# A nanobody interface with a cyanobacterial Panacea domain protein

The target is an antitoxin SocA-like Panacea domain-containing protein from Cyanophyceae, and the sequence used here may be one domain of it. The site lies mainly on helices in the C-terminal half of the chain, with an adjoining loop and a short strand and loop from nearer the N-terminus.

Target sequence: MSDLKSIIKYIVSRYPKKTKLSKIRLIKIIYLADWRSAIVRGKQITSIKWKFGDCGLEPDVNIELPEKKDFGFLVEHLSLSQEDKEVLDHAMKTSAEKNWAEFVSIVYSTYPILNQNSSEAKEFDLIQLANLYKDMKNEQMQRDKTLFDTDFGIRLE

Starting nanobody (VHH, 116 residues): QVQLVESGGGLVQPGGRLRLSCAASGFELGKANMQWYRQSPGTERELVAAIFAKGGFIDYGDSVKGRFTISRDNAKTTVYLEMNSLKPEDTATYYCSAIYNFRRYWGRGTQVTVSS

The two are predicted to dock like this:
């Protein structure tokens, strides 16, 4: 499990459209990385407890964006595994290739958010949800192999 | 079987108004993320508006904010796009889209043409 500060430094140093990187976009990038890691690796890269409540997607920690003038100069040895970097790179690419409305649509169409009951918001068990999602997608693929190309922020291939 | 059928397109003058409808069948509308996309010839489809199953959150593309309104009527199983202050740049084929049970479905589209 990687240190959150190292993850933030990695994102701000490598995000291709640095002037477009906002606090709200940063939070969603980190969420997508956690969700992809849950799918492909069976674990989150952070210890964040995610939920979806009245104000939308909510981490249980305060996430701050470093000053934008410093984005290009944040250079450190970061203790991130290659596997952590891969899910972060995938999440950053997804964010950078989409306008804001499309990026929000991808995030809000992920299984944890879209599958949540109408009752009061609770913390996501991303590992359990990833297993349920994979089971559901496998069942869909067995029934209709021509509809495999859905893009809810995660591609297993 | 999921079906999405758009209607309400047509020719309108700049500054005009149109209301698009997307009749949905074969799924529970309130459990789907619903979107309107548009595509002009030679371009990629772009997201115009989205209404989400969870929380009723709504979002718009930057070029249509303040002019377009998405809404949903679960009893009529229909999604609407109210388009006001139309511009020539809004000329496109408009598509209804649904994300339901983690699959994306598309309607056939309806043409909107804005010209003086």
């Amino acid at each position: 499990m990687s240190d959150l500060k190292s993850i933030i430094k990695y994102i701000v140093s490598r995000y291709p459209k640095k002037t477009k990187l906002s606090k709200i976009r940063l939070i969603k990038i980190i969420y997508l990385a956690d969700w992809r890691s849950a799918i492909v690796r069976g674990k989150q890269i952070t210890s964040i407890k995610w939920k979806f409540g009245d104000c939308g997607l909510e981490p249980d920690v305060n996430i701050e964006l470093p000053e934008k003038k410093d984005f290009g100069f944040l250079v450190e040895h970061l203790s991130l595994s290659q596997e952590d970097k891969e899910v972060l790179d995938h999440a950053m690419k997804t964010s950078a290739e989409k306008n804001w409305a499309e990026f929000v649509s991808i995030v809000y169409s992920t299984y944890p958010i879209l599958n949540q009951n109408s009752s009061e918001a609770k913390e996501f068990d991303l590992i359990q949800l990833a297993n349920l999602y994979k089971d559901m997608k496998n069942e869909q693929m067995q029934r209709d192999k021509t509809l495999f190309d859905t893009d809810f922020g995660i591609r297993l291939e | 079987q999921v079906q999405l059928v758009e209607s309400g397109g047509g020719l309108v003058q700049p500054g005009g108004r149109l209301r698009l409808s997307c009749a949905a069948s074969g799924f529970e509308l309130g459990k789907a993320n619903m979107q309107w996309y548009r595509q002009s010839p030679g371009t990629e489809r772009e997201l115009v508006a989205a209404i989400f199953a969870k929380g009723g959150f709504i979002d718009y593309g930057d070029s249509v904010k303040g002019r377009f309104t998405i809404s949903r009527d679960n009893a009529k199983t229909t999604v609407y796009l109210e388009m006001n202050s139309l511009k020539p740049e809004d000329t496109a084929t408009y598509y209804c889209s649904a994300i339901y049970n983690f699959r994306r479905y598309w309607g056939r589209g309806t043409q909107v043409t804005v010209s003086s």

Structures are predicted and binding changes reflect a model's assessment of each interface; neither is measured. Numbering runs sequentially along each chain and follows no antibody scheme. Target residues are always labelled as such, and all others belong to the nanobody. Each variant is built on the incumbent, the best design up to that point.

## CDR3 and its neighbouring loops

R103Y changes an arginine in CDR3. The starting design has no reliable placement on the target, so the arginine has no contacts to describe. The R103Y variant's affinity probably rises above that of the start, and it becomes the incumbent. The nanobody now takes up a defined position, with Y103 grazing target Q140, M141, T146, L147 and F148. An uncharged ring may suit this partly hydrophobic patch better than a flexible, charged chain, though the contacts are light.

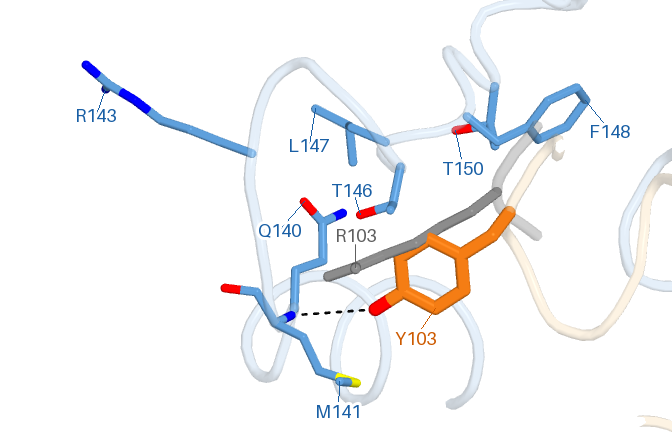
R103Y, with the old side chain in gray, the new one in orange, and target residues including Q140, M141, L147 and F148 in blue. Each close-up shows one of several predicted models, with close polar atoms joined by dashes; the description keeps to bonds found in a majority of the models.

N33T, K54F and D59N come together. In CDR1, N33 hydrogen-bonds to target S109 and the backbone of target Y108. In CDR2, K54 lies against target F52 and Q116, bonding to the latter's backbone, and D59 rests on target A101. For this variant, we'd expect binding to be weaker than the incumbent's, and it is dropped. No dependable bound position emerges. Lost hydrogen bonds are a plausible cause, but the three changes cannot be separated.

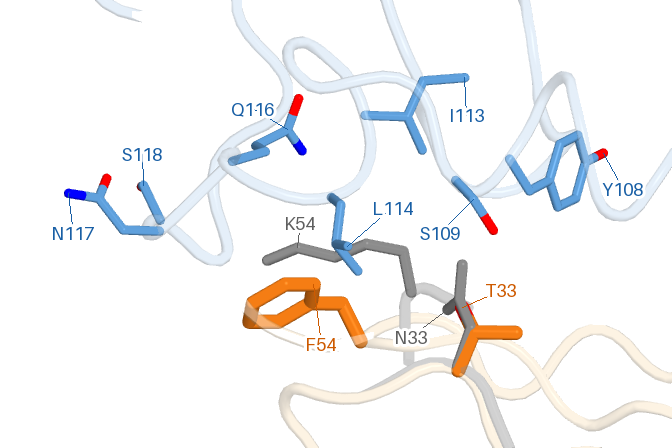
K54F and N33T laid onto the earlier design's pose, near target Y108, S109, L114 and Q116.

I99E, F102Y and R104G all fall in CDR3. I99 contacts target S109 and I154, F102 sits among target Y111, Y133 and M136, and R104 just reaches target I154. Predicted binding trails the incumbent's by a wide margin, so the changes are discarded. The model cannot settle on a complex. A charge at the formerly hydrophobic position 99, an extra hydroxyl at 102 or a floppier backbone at 104 could each contribute.

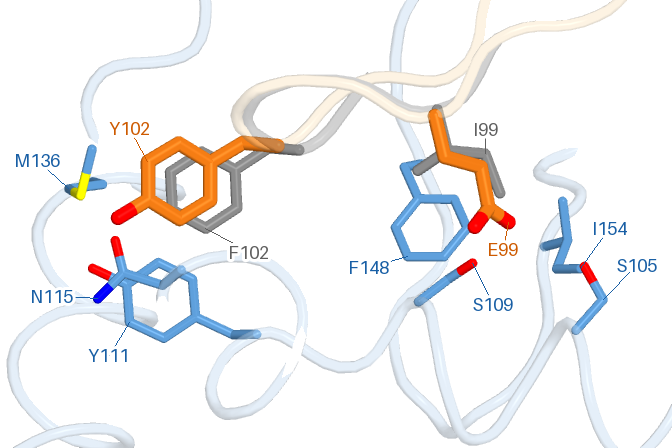
F102Y and I99E superimposed on the earlier design's pose, with target S109, Y111, M136 and I154.

The next variant combines F57E, I99V and R104N. F57, in CDR2, lies across target F52, G56 and Y108, while I99 meets target S109 and I154, and R104 skims the latter. Compared with the incumbent, this set is predicted to roughly preserve affinity, and the incumbent stays. E57 keeps contact with target Y108 and hydrogen-bonds to it. V99 only brushes target S109 and L114, as N104 does target R155 and L156. Elsewhere, Q35 bonds to target S105 and Y103 to target Q140. New polar contacts may offset the lost hydrophobic ones.

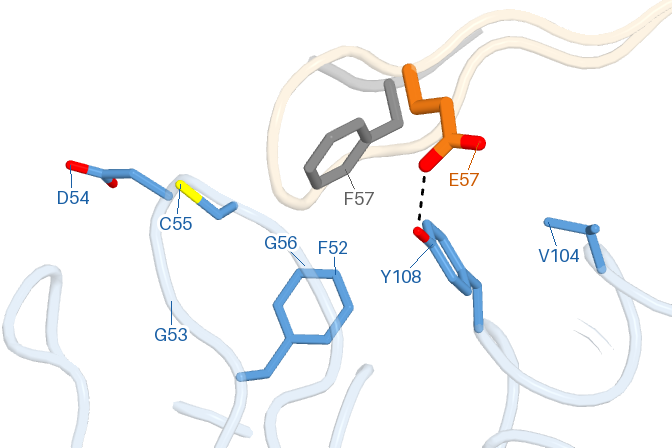
F57E beside target F52, G56, V104 and Y108.

## Position 102 and the surrounding interface

F52V and F102L replace two nanobody rings with smaller aliphatic groups. The nanobody's F52, in CDR2, covers target V104, S105 and Y108, and F102 lies against target Y111, Y133 and M136. When both changes are introduced, the modelled complex is much tighter, and this variant becomes the incumbent. V52 retains only target Y108, while L102 keeps the ring's partners and adds target K137. Y37 gains a hydrogen bond to target E102, Y103 closes on target Q140, and F57 moves from target F52 and G56 toward target V104. Less bulk may let the two surfaces seat better, though neither change is tested alone.

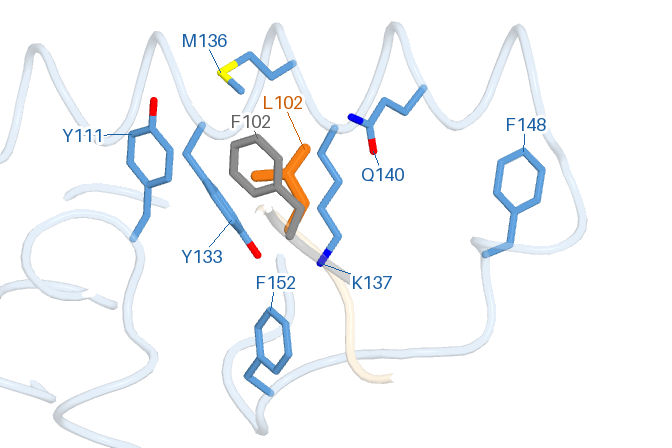
F102L among target Y111, Y133, M136 and K137.

N33D, I99H and Y100L follow. N33 bonds to target S109 and the backbone of target Y108, I99 rests against target S109 and F152, and Y100 has a glancing contact with target L114. The variant's affinity probably sinks far below the incumbent's, and it is set aside. Its position on the target is uncertain. Charge at 33 or a polar ring at 99 may be costly to bury, and an effect of Y100L cannot be excluded.

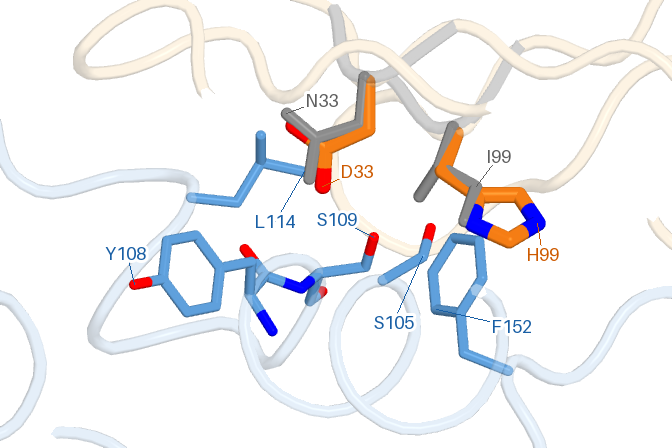
I99H and N33D laid onto the earlier design's pose, facing target S105, Y108, S109 and F152.

G55N adds a side chain in CDR2, and L102V shortens one in CDR3. G55 scarcely reaches target F52, while L102 contacts target Y111, Y133, M136 and K137. We'd expect binding to be on par with the incumbent's, and neither change is kept. N55 now leans on target F52, and V102 holds the same partners as leucine. The pocket around 102 seems to accept more than one branched hydrophobic shape.

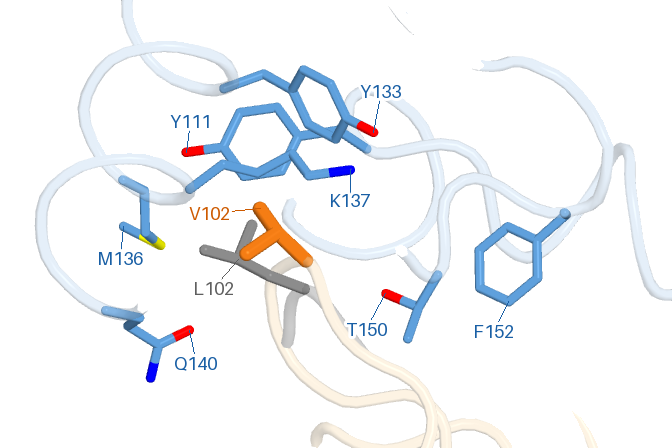
L102V with target Y111, Y133, M136 and K137.

L102D and R104S replace the leucine in that pocket and an arginine that now lies against target F152. Computed binding falls well short of the incumbent's, so the incumbent stands. No trustworthy arrangement of the complex is found. Burying a carboxylate among aromatic rings and a methionine is probably unfavorable even with target K137 nearby, although R104S may share the responsibility.

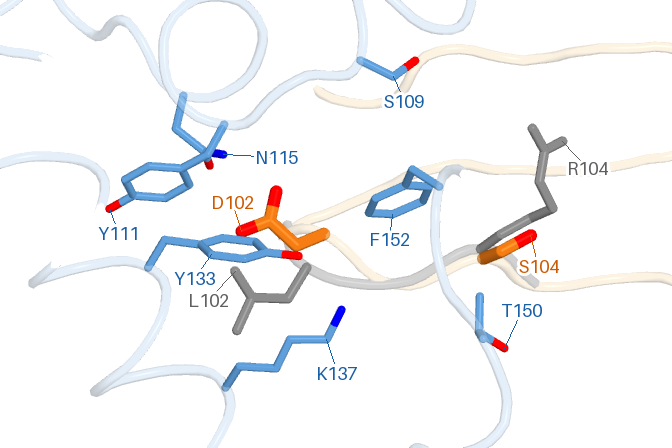
L102D and R104S superimposed on the earlier design's pose, with target Y111, Y133, K137 and F152.

R104Q alone exchanges the arginine beside target F152 for a shorter, neutral amide. It is predicted to reduce affinity sharply and is not adopted here. Q104 contacts target F148 instead. Losing the arginine's contact may matter in this particular design, but the swap of partners does not explain so large a drop.

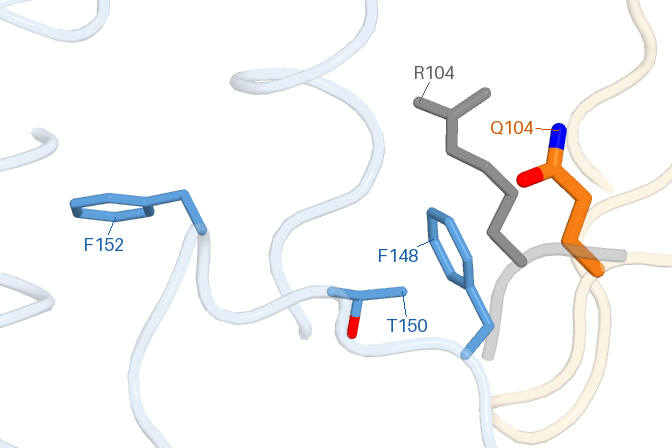
R104Q near target F148, T150 and F152.

L102I moves the branch point of the side chain that sits among target Y111, Y133, M136 and K137. With this change, the predicted complex is tighter, and I102 is carried forward. Its partners are the same as leucine's, so the contacts alone do not account for the gain. Isoleucine may fit the pocket more closely, or its branch near the backbone may steady the loop.

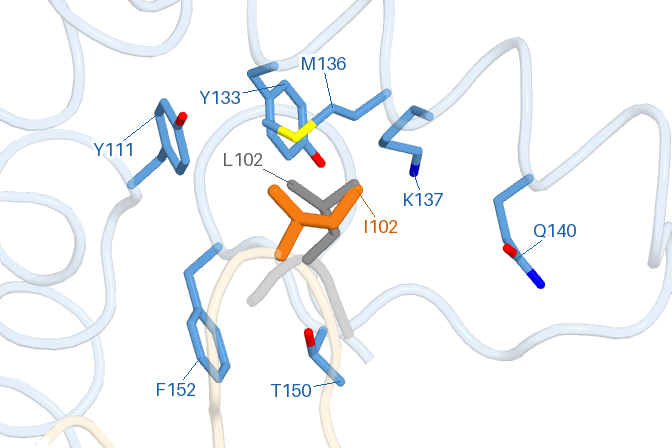
L102I surrounded by target Y111, Y133, M136 and K137.

## The CDR1 and CDR2 face and the CDR3 flank

A50I and R104Y alter two lightly engaged positions. A50, in CDR2, grazes target S105, and R104 now only skims target F148 and E157. This variant's affinity probably drops far below the incumbent's, and it is discarded. I50 presses against target S105, while Y104 makes faint contact with target S109. The nanobody repositions, with Q35 bonding to target S105 and D59 leaving target A101 to bond with target W100. Added bulk at 50 may displace the binding face, but its effect cannot be separated from that of R104Y.

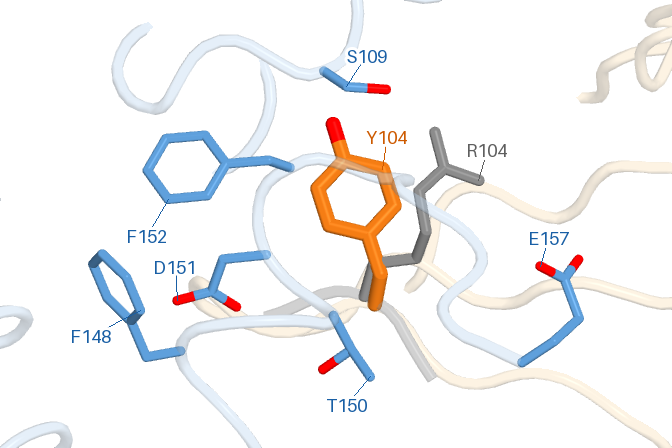
R104Y with target S109, F148, F152 and E157.

K31R and N33M both lie in CDR1. K31 brushes target L114, and N33 makes its hydrogen bonds to target S109 and the backbone of target Y108. We'd expect binding to be much weaker than the incumbent's, and the pair is not kept. R31 bonds to target N115, and M33 lies against target S105, Y108 and S109 without the asparagine's hydrogen bonds. Y37 also loses its bond to target E102, and V52 loses contact with target Y108. Nonpolar contact at 33 is plausibly a poor substitute for the amide's bonds.

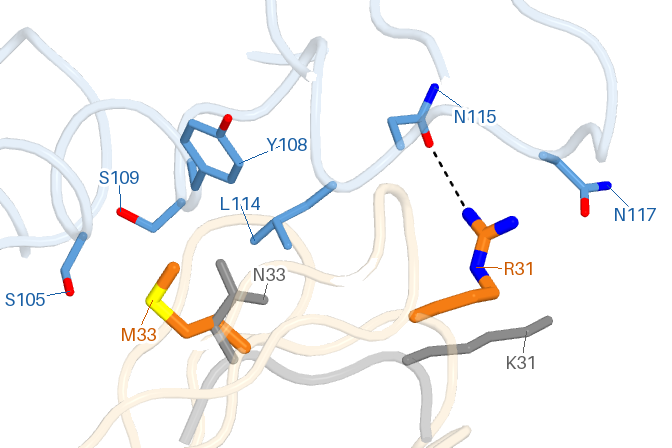
N33M and K31R near target Y108, S109, L114 and N115.

A53L and D59M in CDR2 arrive with R104Q in CDR3. A53 has no consistent target contact, D59 rests on target A101, and R104 lightly touches target F148 and E157. Predicted binding surpasses the incumbent's, and all three changes are carried forward. L53 reaches target L114, and M59 extends along target A101, V104 and S105. Q104 lies against target F148 and forms a backbone-to-backbone hydrogen bond with target T146.

The nanobody also sits differently. N33 and Q35 bond to target S105, and F57 trades target V104 for target F52, while the bonds from N33 to target Y108 and from Y37 to target E102 disappear. Broader hydrophobic coverage by CDR2 is a likely contributor, though no change is isolated. R104Q alone is strongly disfavored in the earlier design, so its effect may depend on the rest of the sequence, or its companions may outweigh it.

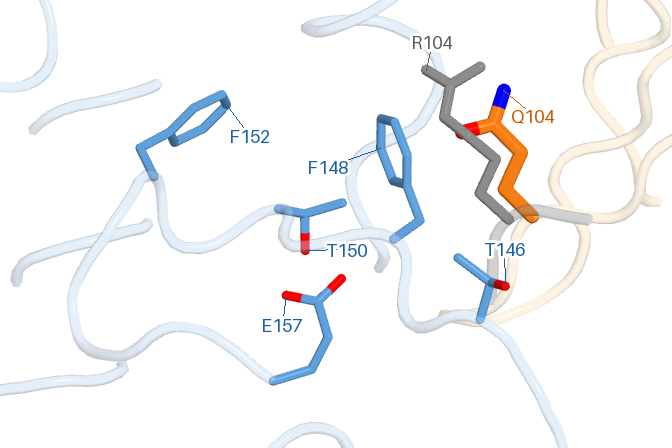
R104Q beside target T146, F148, F152 and E157.

F57L removes the ring that now spans target F52, C55, G56 and Y108. Compared with the incumbent, it is predicted to reduce affinity, and F57 stays. L57 reaches only target Y108. The nanobody moves, N33 and Q35 lose their bonds to target S105, and L53 leaves target L114 for target Y108, although N33 and K54 gain bonds to the target's backbone. The broad ring seems to support this incumbent's orientation. That need may be specific to it, since the earlier variant containing F57E holds level.

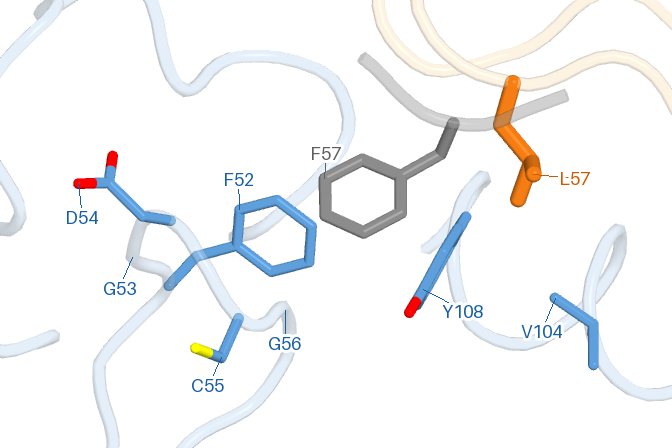
F57L with target F52, C55, G56 and Y108.

L53F and Y103F introduce a ring in CDR2 and remove a hydroxyl in CDR3. L53 contacts target L114, and Y103 lies along target Q140, K145 and L147. With these changes, the modelled complex is about as tight as before, and the incumbent remains. F53 still meets target L114, while F103 keeps only target Q140. The binding orientation alters: N33 and Q35 release target S105, N33 bonds again to the backbone of target Y108, and K54 meets target F52. Gains and losses appear to balance.

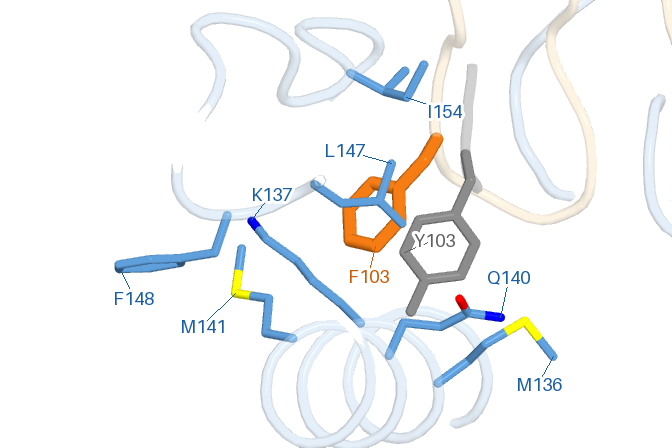
Y103F near target Q140, M141, L147 and F148.

## The assembled interface

The best design overall carries F52V, A53L, D59M, F102I, R103Y and R104Q. It is predicted to bind far better than the start, and its interface is modelled with confidence.

Final sequence: QVQLVESGGGLVQPGGRLRLSCAASGFELGKANMQWYRQSPGTERELVAAIVLKGGFIMYGDSVKGRFTISRDNAKTTVYLEMNSLKPEDTATYYCSAIYNIYQYWGRGTQVTVSS

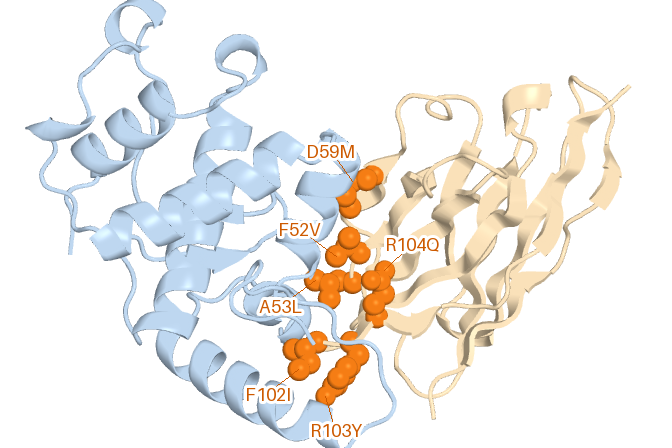
The whole final complex, with the target in pale blue, the nanobody in pale orange and side chains that differ from the start as orange spheres.

## What this target wants from a binder

In CDR3, the predictions favor a branched aliphatic residue at 102, with isoleucine preferred to leucine, in the pocket formed by target Y111, Y133, M136, K137 and L147. They favor an aromatic ring at 103 beside target Q140. I99 supplies hydrophobic contact with target S109, L114 and F148, and the backbones of 102 and 104 hydrogen-bond to those of target F148 and T146, respectively. The preferred side chain at 104 is unsettled and is best judged together with the rest of the design.

In CDR1, the predictions favor the neutral amides N33 and Q35, both bonding to target S105 and N33 also to target S109. Hydrophobic residues surround this polar centre: V52 against target Y108, L53 against target L114, M59 along target A101, V104 and S105, and framework L47 beside target A101 and E102. The F57 ring bridges target Y108 and the target segment from F52 to G56.

The predictions disfavor trimming F57 to leucine in the final design. They also argue against replacing N33, placing charged or polar groups at 99 or 102, and enlarging A50, though these cautions rest on variants carrying several changes at once.